The starting design is a 69-residue minibinder that lies along a DUF4160 domain-containing protein from Hyphomicrobiales, engaging it through an N-terminal loop and three helices. All structures and binding outcomes here are in silico predictions, ranked by a model's scoring of the interface, and none is measured.

Target: MPTIVQLGNLKIQLYADDHNPPHFHVVTPDHDAQVSISDLSILRGSLRRSDYEQAVAWAREHMKEISDEWNRLNHR

Starting design: MPDERVSREEQLRYSREIYRENPEWVVEDIALQKGNPEIVRQFLDRMREALPPEEYERYRRALRRRGVL

Folding the sequences together gives this model.
Amino acid sequence: MPTIVQLGNLKIQLYADDHNPPHFHVVTPDHDAQVSISDLSILRGSLRRSDYEQAVAWAREHMKEISDEWNRLNHR
Amino acid sequence: MPDERVSREEQLRYSREIYRENPEWVVEDIALQKGNPEIVRQFLDRMREALPPEEYERYRRALRRRGVL
């Protein structure tokens, strides 16, 4: 299951065999985006400001765990 | 206004906090991309945009010490 956390209607997901640079996916009913694990910038897609803020508030407290799991899933 | 998408400037503020609060993590994360010079360049471009020149140069010196640059 690629969803690592669900925050209301917002999901944060990691996928195996994904492309570099390391990133997680933020999926909402309206938008999705690929967010850099290294600095939380949006690499592709878009998000509403409130969704971005909610996702990064969670992610910044879990950056090491997200990075470790991405590396495991992507043979890094 | 309530439905506005997050801007690049807003993203840079969050990135800047990461760079400043977690310098060892940031250096380690970039160093993992040593074999991917285009990825390293993309990291540095975002970092240069987010940080004052003196802070950015401290990161460049750290990466040179690691053999990344």
């Amino acid at each position: 299951m690629p969803t690592i956390v669900q925050l209301g209607n917002l999901k944060i997901q990691l996928y195996a065999d994904d492309h570099n640079p390391p990133h997680f996916h933020v999926v909402t009913p309206d938008h999705d985006a690929q967010v850099s694990i290294s600095d939380l910038s949006i690499l592709r897609g878009s998000l509403r400001r409130s969704d971005y803020e909610q996702a990064v508030a969670w992610a910044r407290e879990h950056m090491k765990e997200i990075s470790d799991e991405w590396n495991r899933l992507n043979h890094r | 206004m309530p439905d506005e998408r997050v801007s690049r400037e807003e993203q840079l503020r969050y990135s800047r906090e990461i760079y400043r609060e977690n310098p060892e993590w940031v250096v380690e994360d970039i160093a993992l991309q040593k074999g991917n010079p285009e990825i390293v360049r993309q990291f540095l471009d975002r970092m240069r945009e987010a940080l004052p020149p003196e802070e950015y140069e401290r990161y460049r010196r750290a990466l040179r010490r690691r053999g990344v640059l």

In the binder's loop, Glu4 and Val6 pair backbone to backbone with target Arg49 and Leu47. Helix 1 covers the target's Asp39–Ile42 loop and the helical face from Tyr52 to Arg60. Helix 2 sets Trp25 against target Ile37 and Met63, while helix 3 brings Arg46 to target Asp39 and Ser41. Each variant is made from, and compared with, the incumbent, the best design so far. Residues are the binder's unless assigned to the target.

S15F is predicted to bind far worse than the start. Ser15, in helix 1, lies against target Asp39 and hydrogen-bonds to its backbone. The variant cannot be placed reliably, which suggests that a phenyl ring is too large for this close approach.

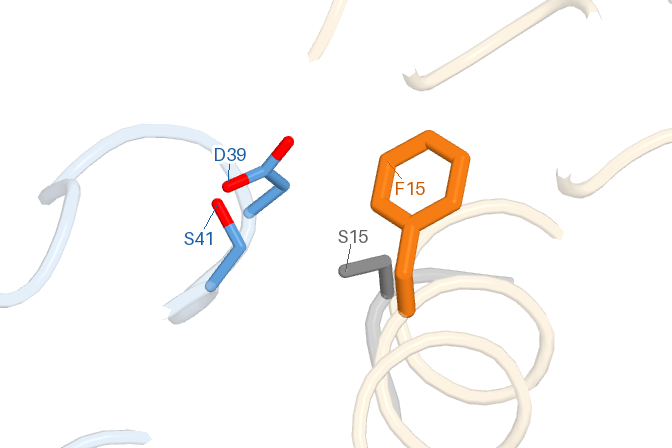
S15F is shown with the old side chain in gray, the new one in orange, and target Asp39 and Ser41 in blue. Throughout, dashed lines are the polar contacts of just the one model drawn; the text goes by what most predictions agree on, which may be fewer bonds.

E21W leaves the score about level. Helix 1 loses a salt bridge to target Arg60, and the tryptophan finds no lasting partner. That bridge appears dispensable, perhaps because Glu17 also pairs with the same arginine.

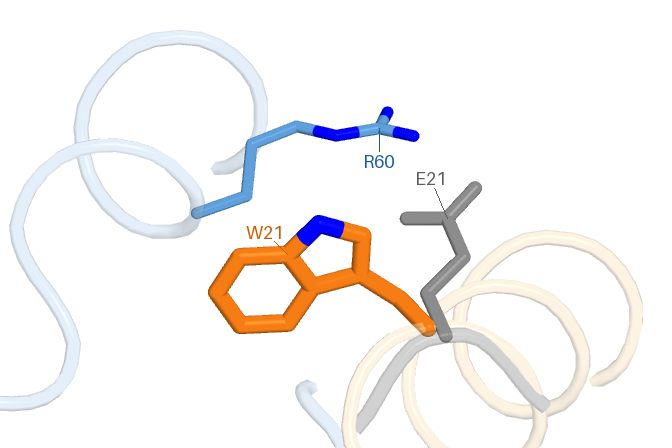
E21W is shown beside target Arg60.

Q11W/I18Y greatly underperforms in silico. In helix 1, Gln11 hydrogen-bonds to the backbone of target Ile42 and rests on target Tyr52, while Ile18 meets target Leu40. With both enlarged, no dependable binding mode emerges. Crowding is plausible, but neither substitution can be blamed separately.

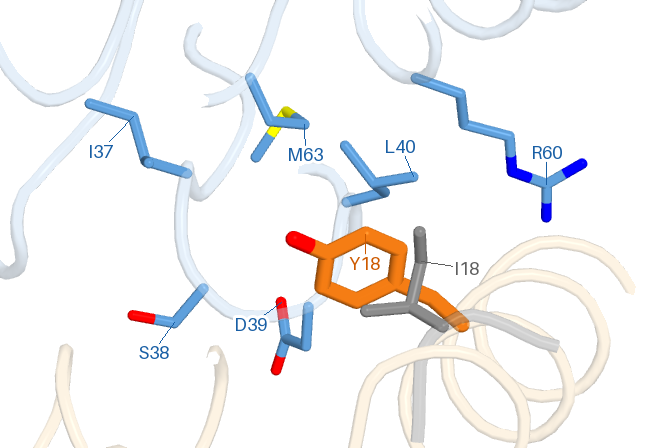
I18Y is shown with target Ile37 to Leu40, Arg60 and Met63.

D29P is inferior by the score. Proline keeps the aspartate's contact with target Ser38, but Tyr19 disengages from target Asp39 and Arg5 from target Leu47. Lacking a backbone NH, proline may distort helix 2 and shift other parts of the interface.

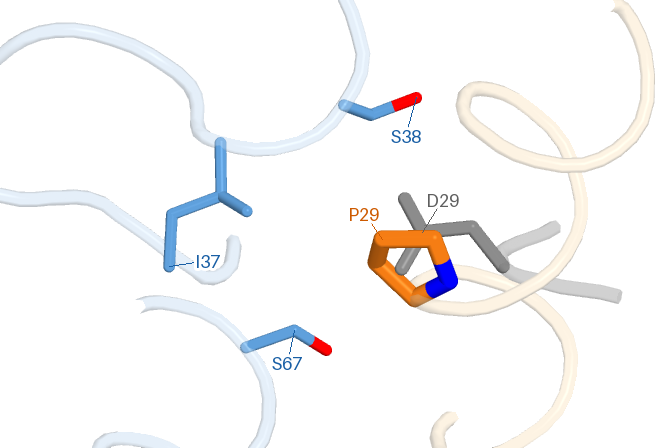
D29P is shown near target Ile37, Ser38 and Ser67.

N22R outperforms the start in silico and becomes the incumbent. Asn22, in the loop after helix 1, has no stable contact, whereas arginine hydrogen-bonds to the backbone of target Arg60 and leans on target Met63. Its reach probably secures this end of the interface, where Ile18 now also meets target Met63 and Trp25 bonds to the backbone of target Ser38.

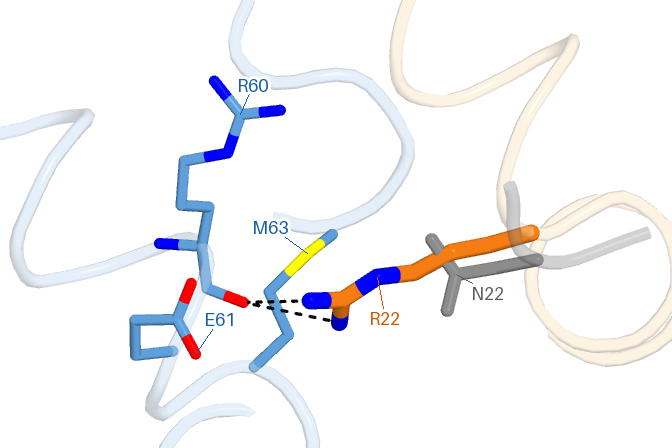
N22R is shown with target Arg60, Glu61 and Met63.

By the model, Y14R/I18F is far less likely to bind. Tyr14 had covered target Tyr52, Glu53 and Val56, and Ile18 target Leu40 and Met63, but the variant's placement is uncertain. Lost aromatic packing at position 14, added bulk at 18, or both could be responsible.

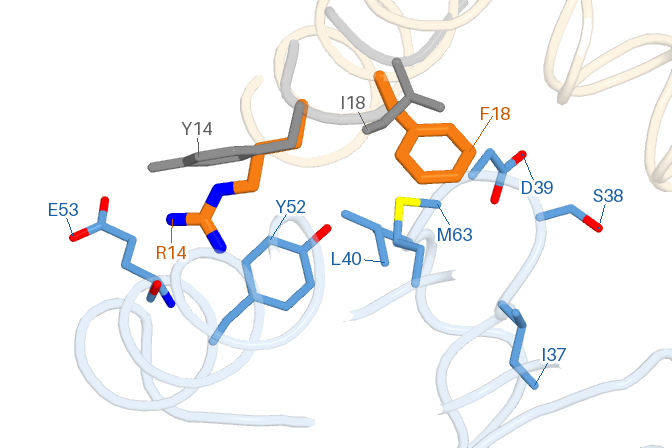
Y14R/I18F is laid onto the earlier design's pose, with target residues including Leu40, Tyr52, Glu53 and Met63.

R5Y/R46L is predicted to bind worse. In the loop, Tyr5 trades the arginine's hydrogen bond to target Ser46 for one to target His31. In helix 3, Leu46 only grazes target Asp39 and Ser41, giving up a salt bridge and a hydrogen bond. That loss seems the likelier cause, although the pair does not isolate it.

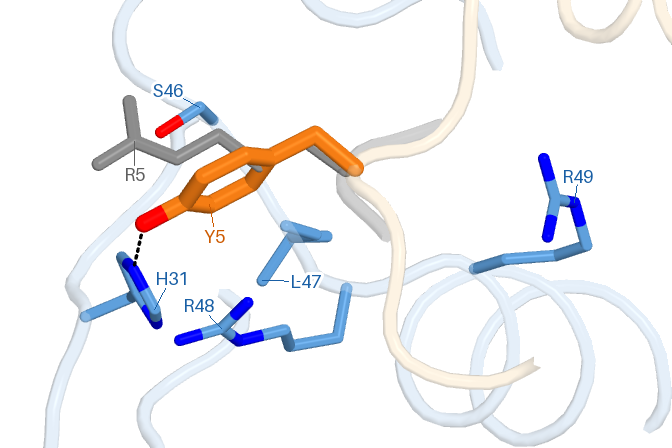
R5Y is shown with target His31 and Ser46 to Arg49.

Q11R underperforms by a wide margin in silico. Arginine still lies against target Ile42 and Tyr52 but lacks the glutamine's hydrogen bond to the target backbone, and Arg5 loses its bond to target Ser46. The site appears to need the amide's particular length and geometry.

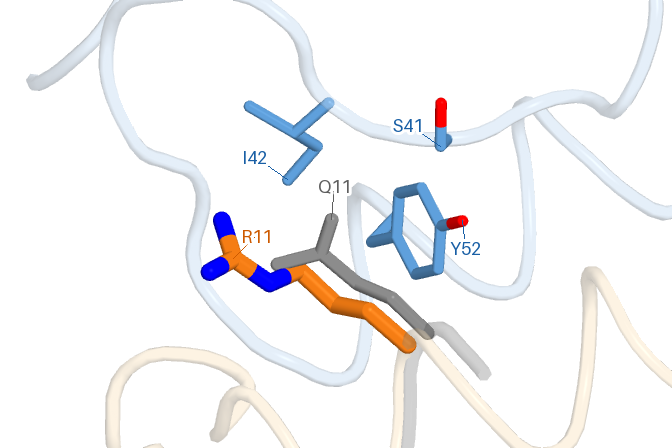
Q11R is shown among target Ser41, Ile42 and Tyr52.

With Y14K, predicted binding is about unchanged, and tyrosine stays. Lysine gives up target Val56, keeps target Tyr52, and replaces a hydrogen bond to target Glu53 with a salt bridge. The charge pair may offset the reduced packing.

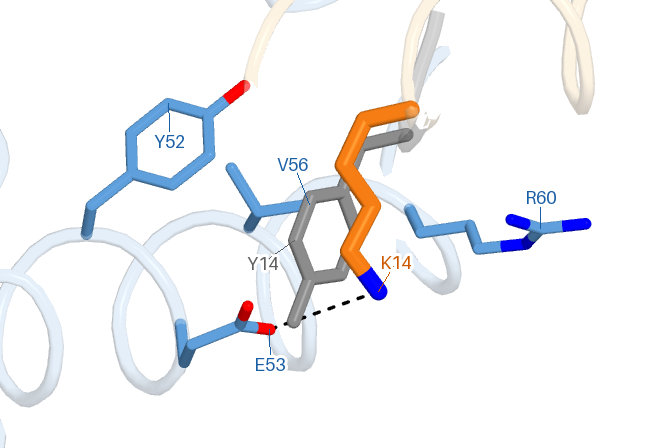
Y14K is shown facing target Tyr52, Glu53, Val56 and Arg60.

R5I/S15T is superior by the score, and both substitutions are carried forward. Ile5 stays against target His31 and Ser46 without the arginine's hydrogen bond. Thr15 likewise drops the serine's bond to the target backbone but contacts target Ser41 as well as Asp39. The gain could reflect a snugger fit from threonine's methyl group or less positive charge near target Arg48 and Arg49.

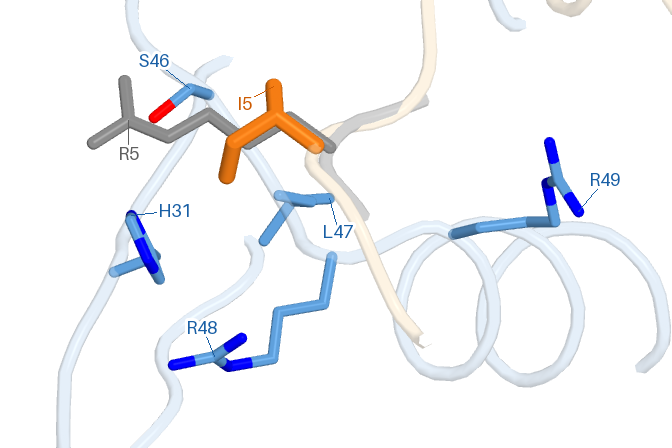
R5I is shown with target His31 and Ser46 to Arg49.

V6Q makes binding less likely, by the model. The loop's backbone pairing with target Leu47 survives, but contact with target Arg49 goes, and Gln11 comes away from target Tyr52. A compact nonpolar side chain seems to suit this spot better than a longer polar one.

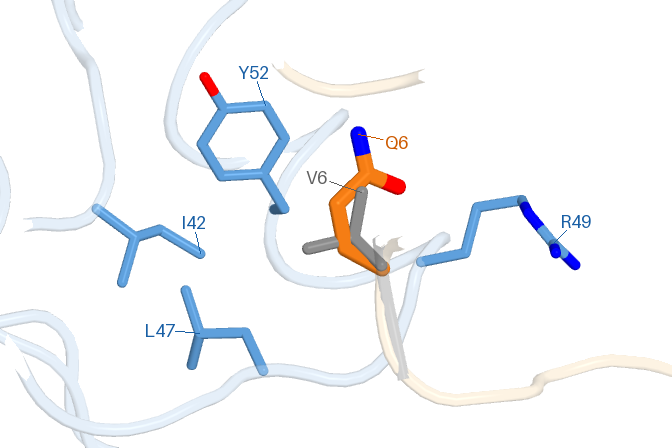
V6Q is shown among target Ile42, Leu47, Arg49 and Tyr52.

V6L/R22L is predicted to bind much worse. Leu6 keeps the valine's contacts, though Gln11 loses its bond to the backbone of target Ile42. Leu22 forfeits the arginine's hold on target Arg60 and Met63. Both ends of helix 1 may therefore be loosened, in unknown proportions.

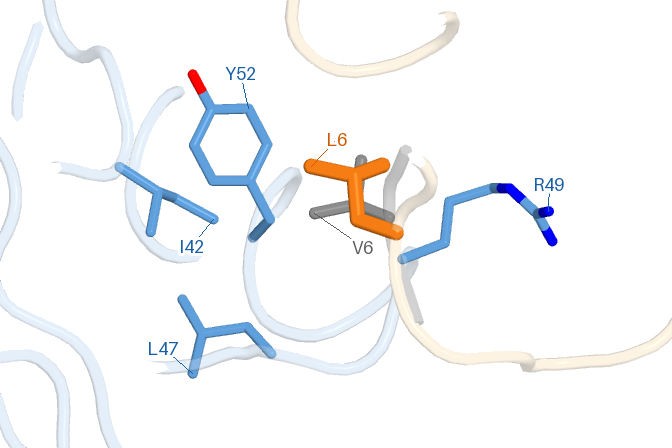
V6L is shown among target Ile42, Leu47, Arg49 and Tyr52.

R46H underperforms the incumbent in silico. Histidine merely brushes target Asp39, Ser41 and Leu43. Shorter and mostly neutral, it is apparently a poor stand-in for the arginine's salt bridge and hydrogen bond.

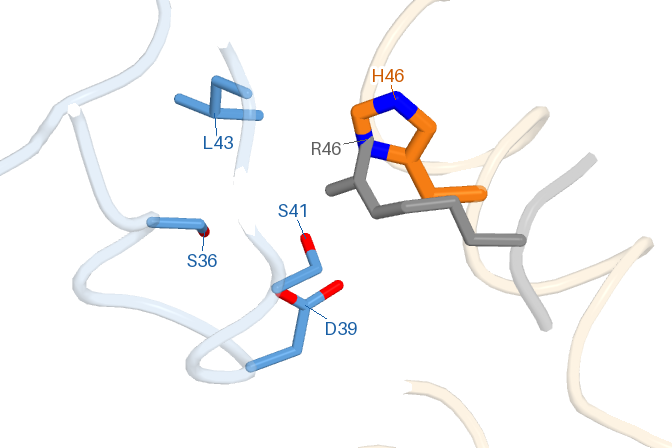
R46H is shown near target Ser36, Asp39, Ser41 and Leu43.

D29Q is predicted to bind better and becomes the incumbent. Glutamine remains against target Ser38 but lacks the hydrogen bond that Asp29 makes there in the preceding incumbent, so the contacts do not explain the gain. It may favor helix 2 more than aspartate does, or ease repulsion from target Asp39.

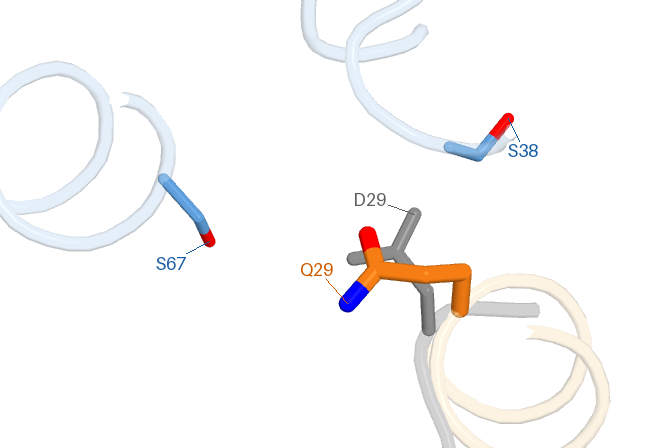
D29Q is shown with target Ser38 and Ser67.

E10Q performs about equally in silico and is not kept. This helix 1 position still rests on target Arg49 after losing its salt bridge, which suggests that the charge contributes little.

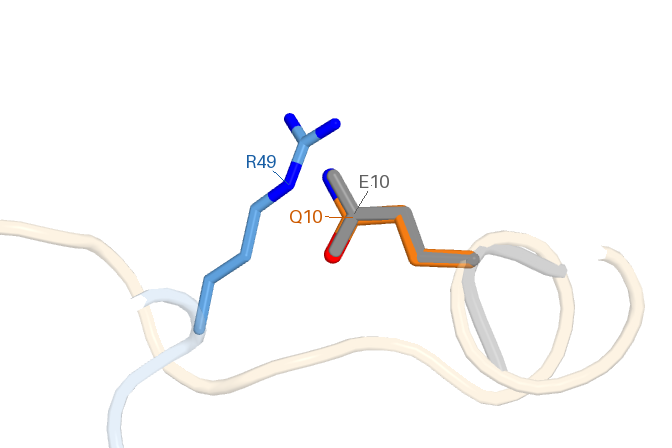
E10Q is shown beside target Arg49.

By the score, R46S is inferior. Serine scarcely reaches target Asp39 and makes no bond to target Ser41, and Phe43 also loses contact with that aspartate. Together with the leucine and histidine variants, this points to a need for arginine's length and charge.

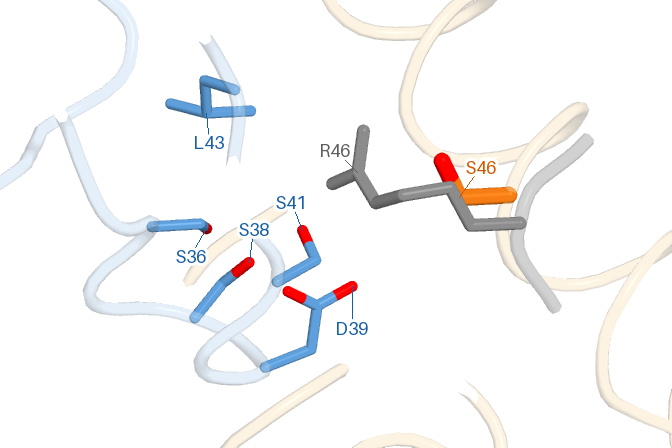
R46S is shown near target Ser36, Ser38, Asp39, Ser41 and Leu43.

Y19G/E21H is much less likely to bind, by the model. Glycine removes the tyrosine's packing and hydrogen bond with target Asp39 and may destabilize helix 1, while histidine abandons the bridge to target Arg60. Since E21W loses that bridge at little cost, position 19 is the more probable cause.

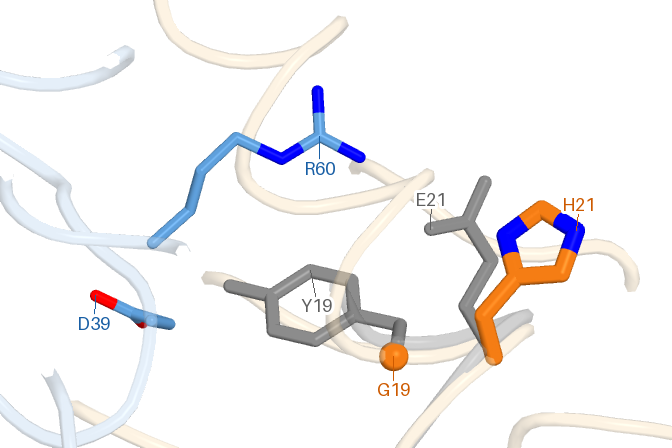
Y19G/E21H is shown with target Asp39 and Arg60.

Predicted binding is worse with Y19W. Tryptophan both touches and hydrogen-bonds to target Asp39, as tyrosine does, so its own contacts offer no explanation. Phe43 loses that aspartate, however, hinting that the larger ring disturbs nearby packing.

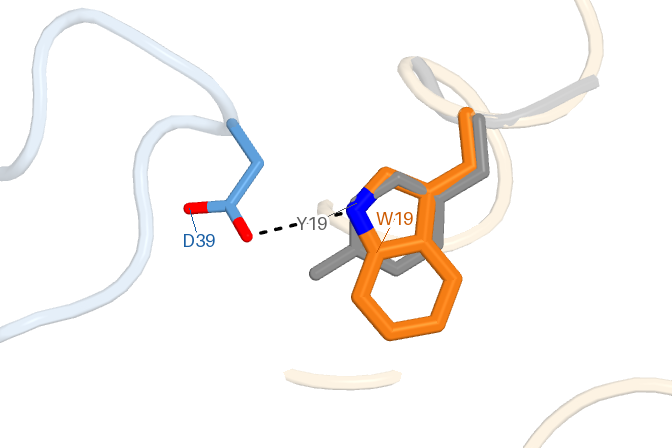
Y19W is shown against target Asp39.

E4R/I18V roughly ties with the incumbent in silico and is not adopted. Arg4 preserves the backbone pairing with target Arg49 despite their like charges. Val18 retains target Asp39 and Leu40 but no longer reaches target Arg60 or Met63. Both substitutions seem tolerated, unless their effects cancel.

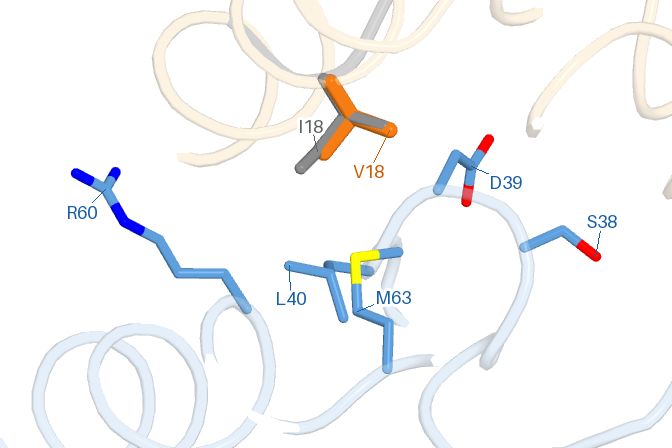
I18V is shown with target Ser38 to Leu40, Arg60 and Met63.

The best design overall carries R5I/S15T/N22R/D29Q. It is predicted to bind far better than the start, and its interface is modelled with confidence.

Final design: MPDEIVSREEQLRYTREIYRERPEWVVEQIALQKGNPEIVRQFLDRMREALPPEEYERYRRALRRRGVL

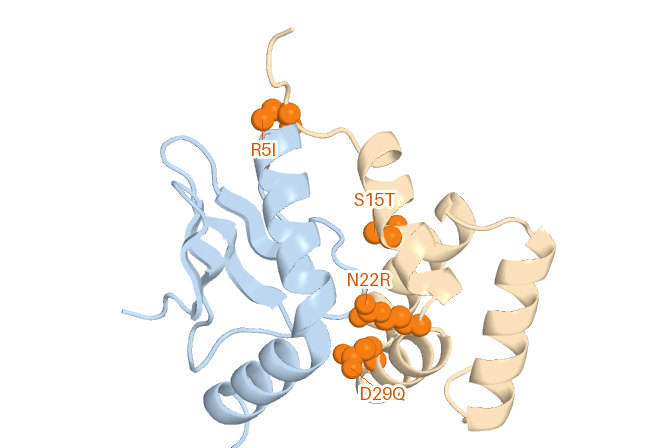
The final complex is shown with the target in pale blue, the binder in pale orange, and the R5I/S15T/N22R/D29Q side chains as orange spheres.

The predictions favor a binder that grips the target's Ser38–Ile42 loop with well-fitted polar groups: Gln11 to the backbone of target Ile42, Tyr19 to target Asp39, and Arg46 to target Asp39 and Ser41. One flank is held by backbone pairing with target Leu47 and Arg49, and the other by Arg22 reaching the backbone of target Arg60. Compact side chains suit the packing positions, with valine at 6, isoleucine or valine at 18, and Ile5 and Thr15 favored as a pair. Position 29 does better with glutamine than aspartate, position 14 accepts tyrosine or lysine, and the salt bridges at 10 and 21 each appear optional. The predictions argue against aromatic bulk at 15 and probably 18, proline at 29, a longer polar residue at 6, and the tested replacements for Gln11, Tyr19 and Arg46.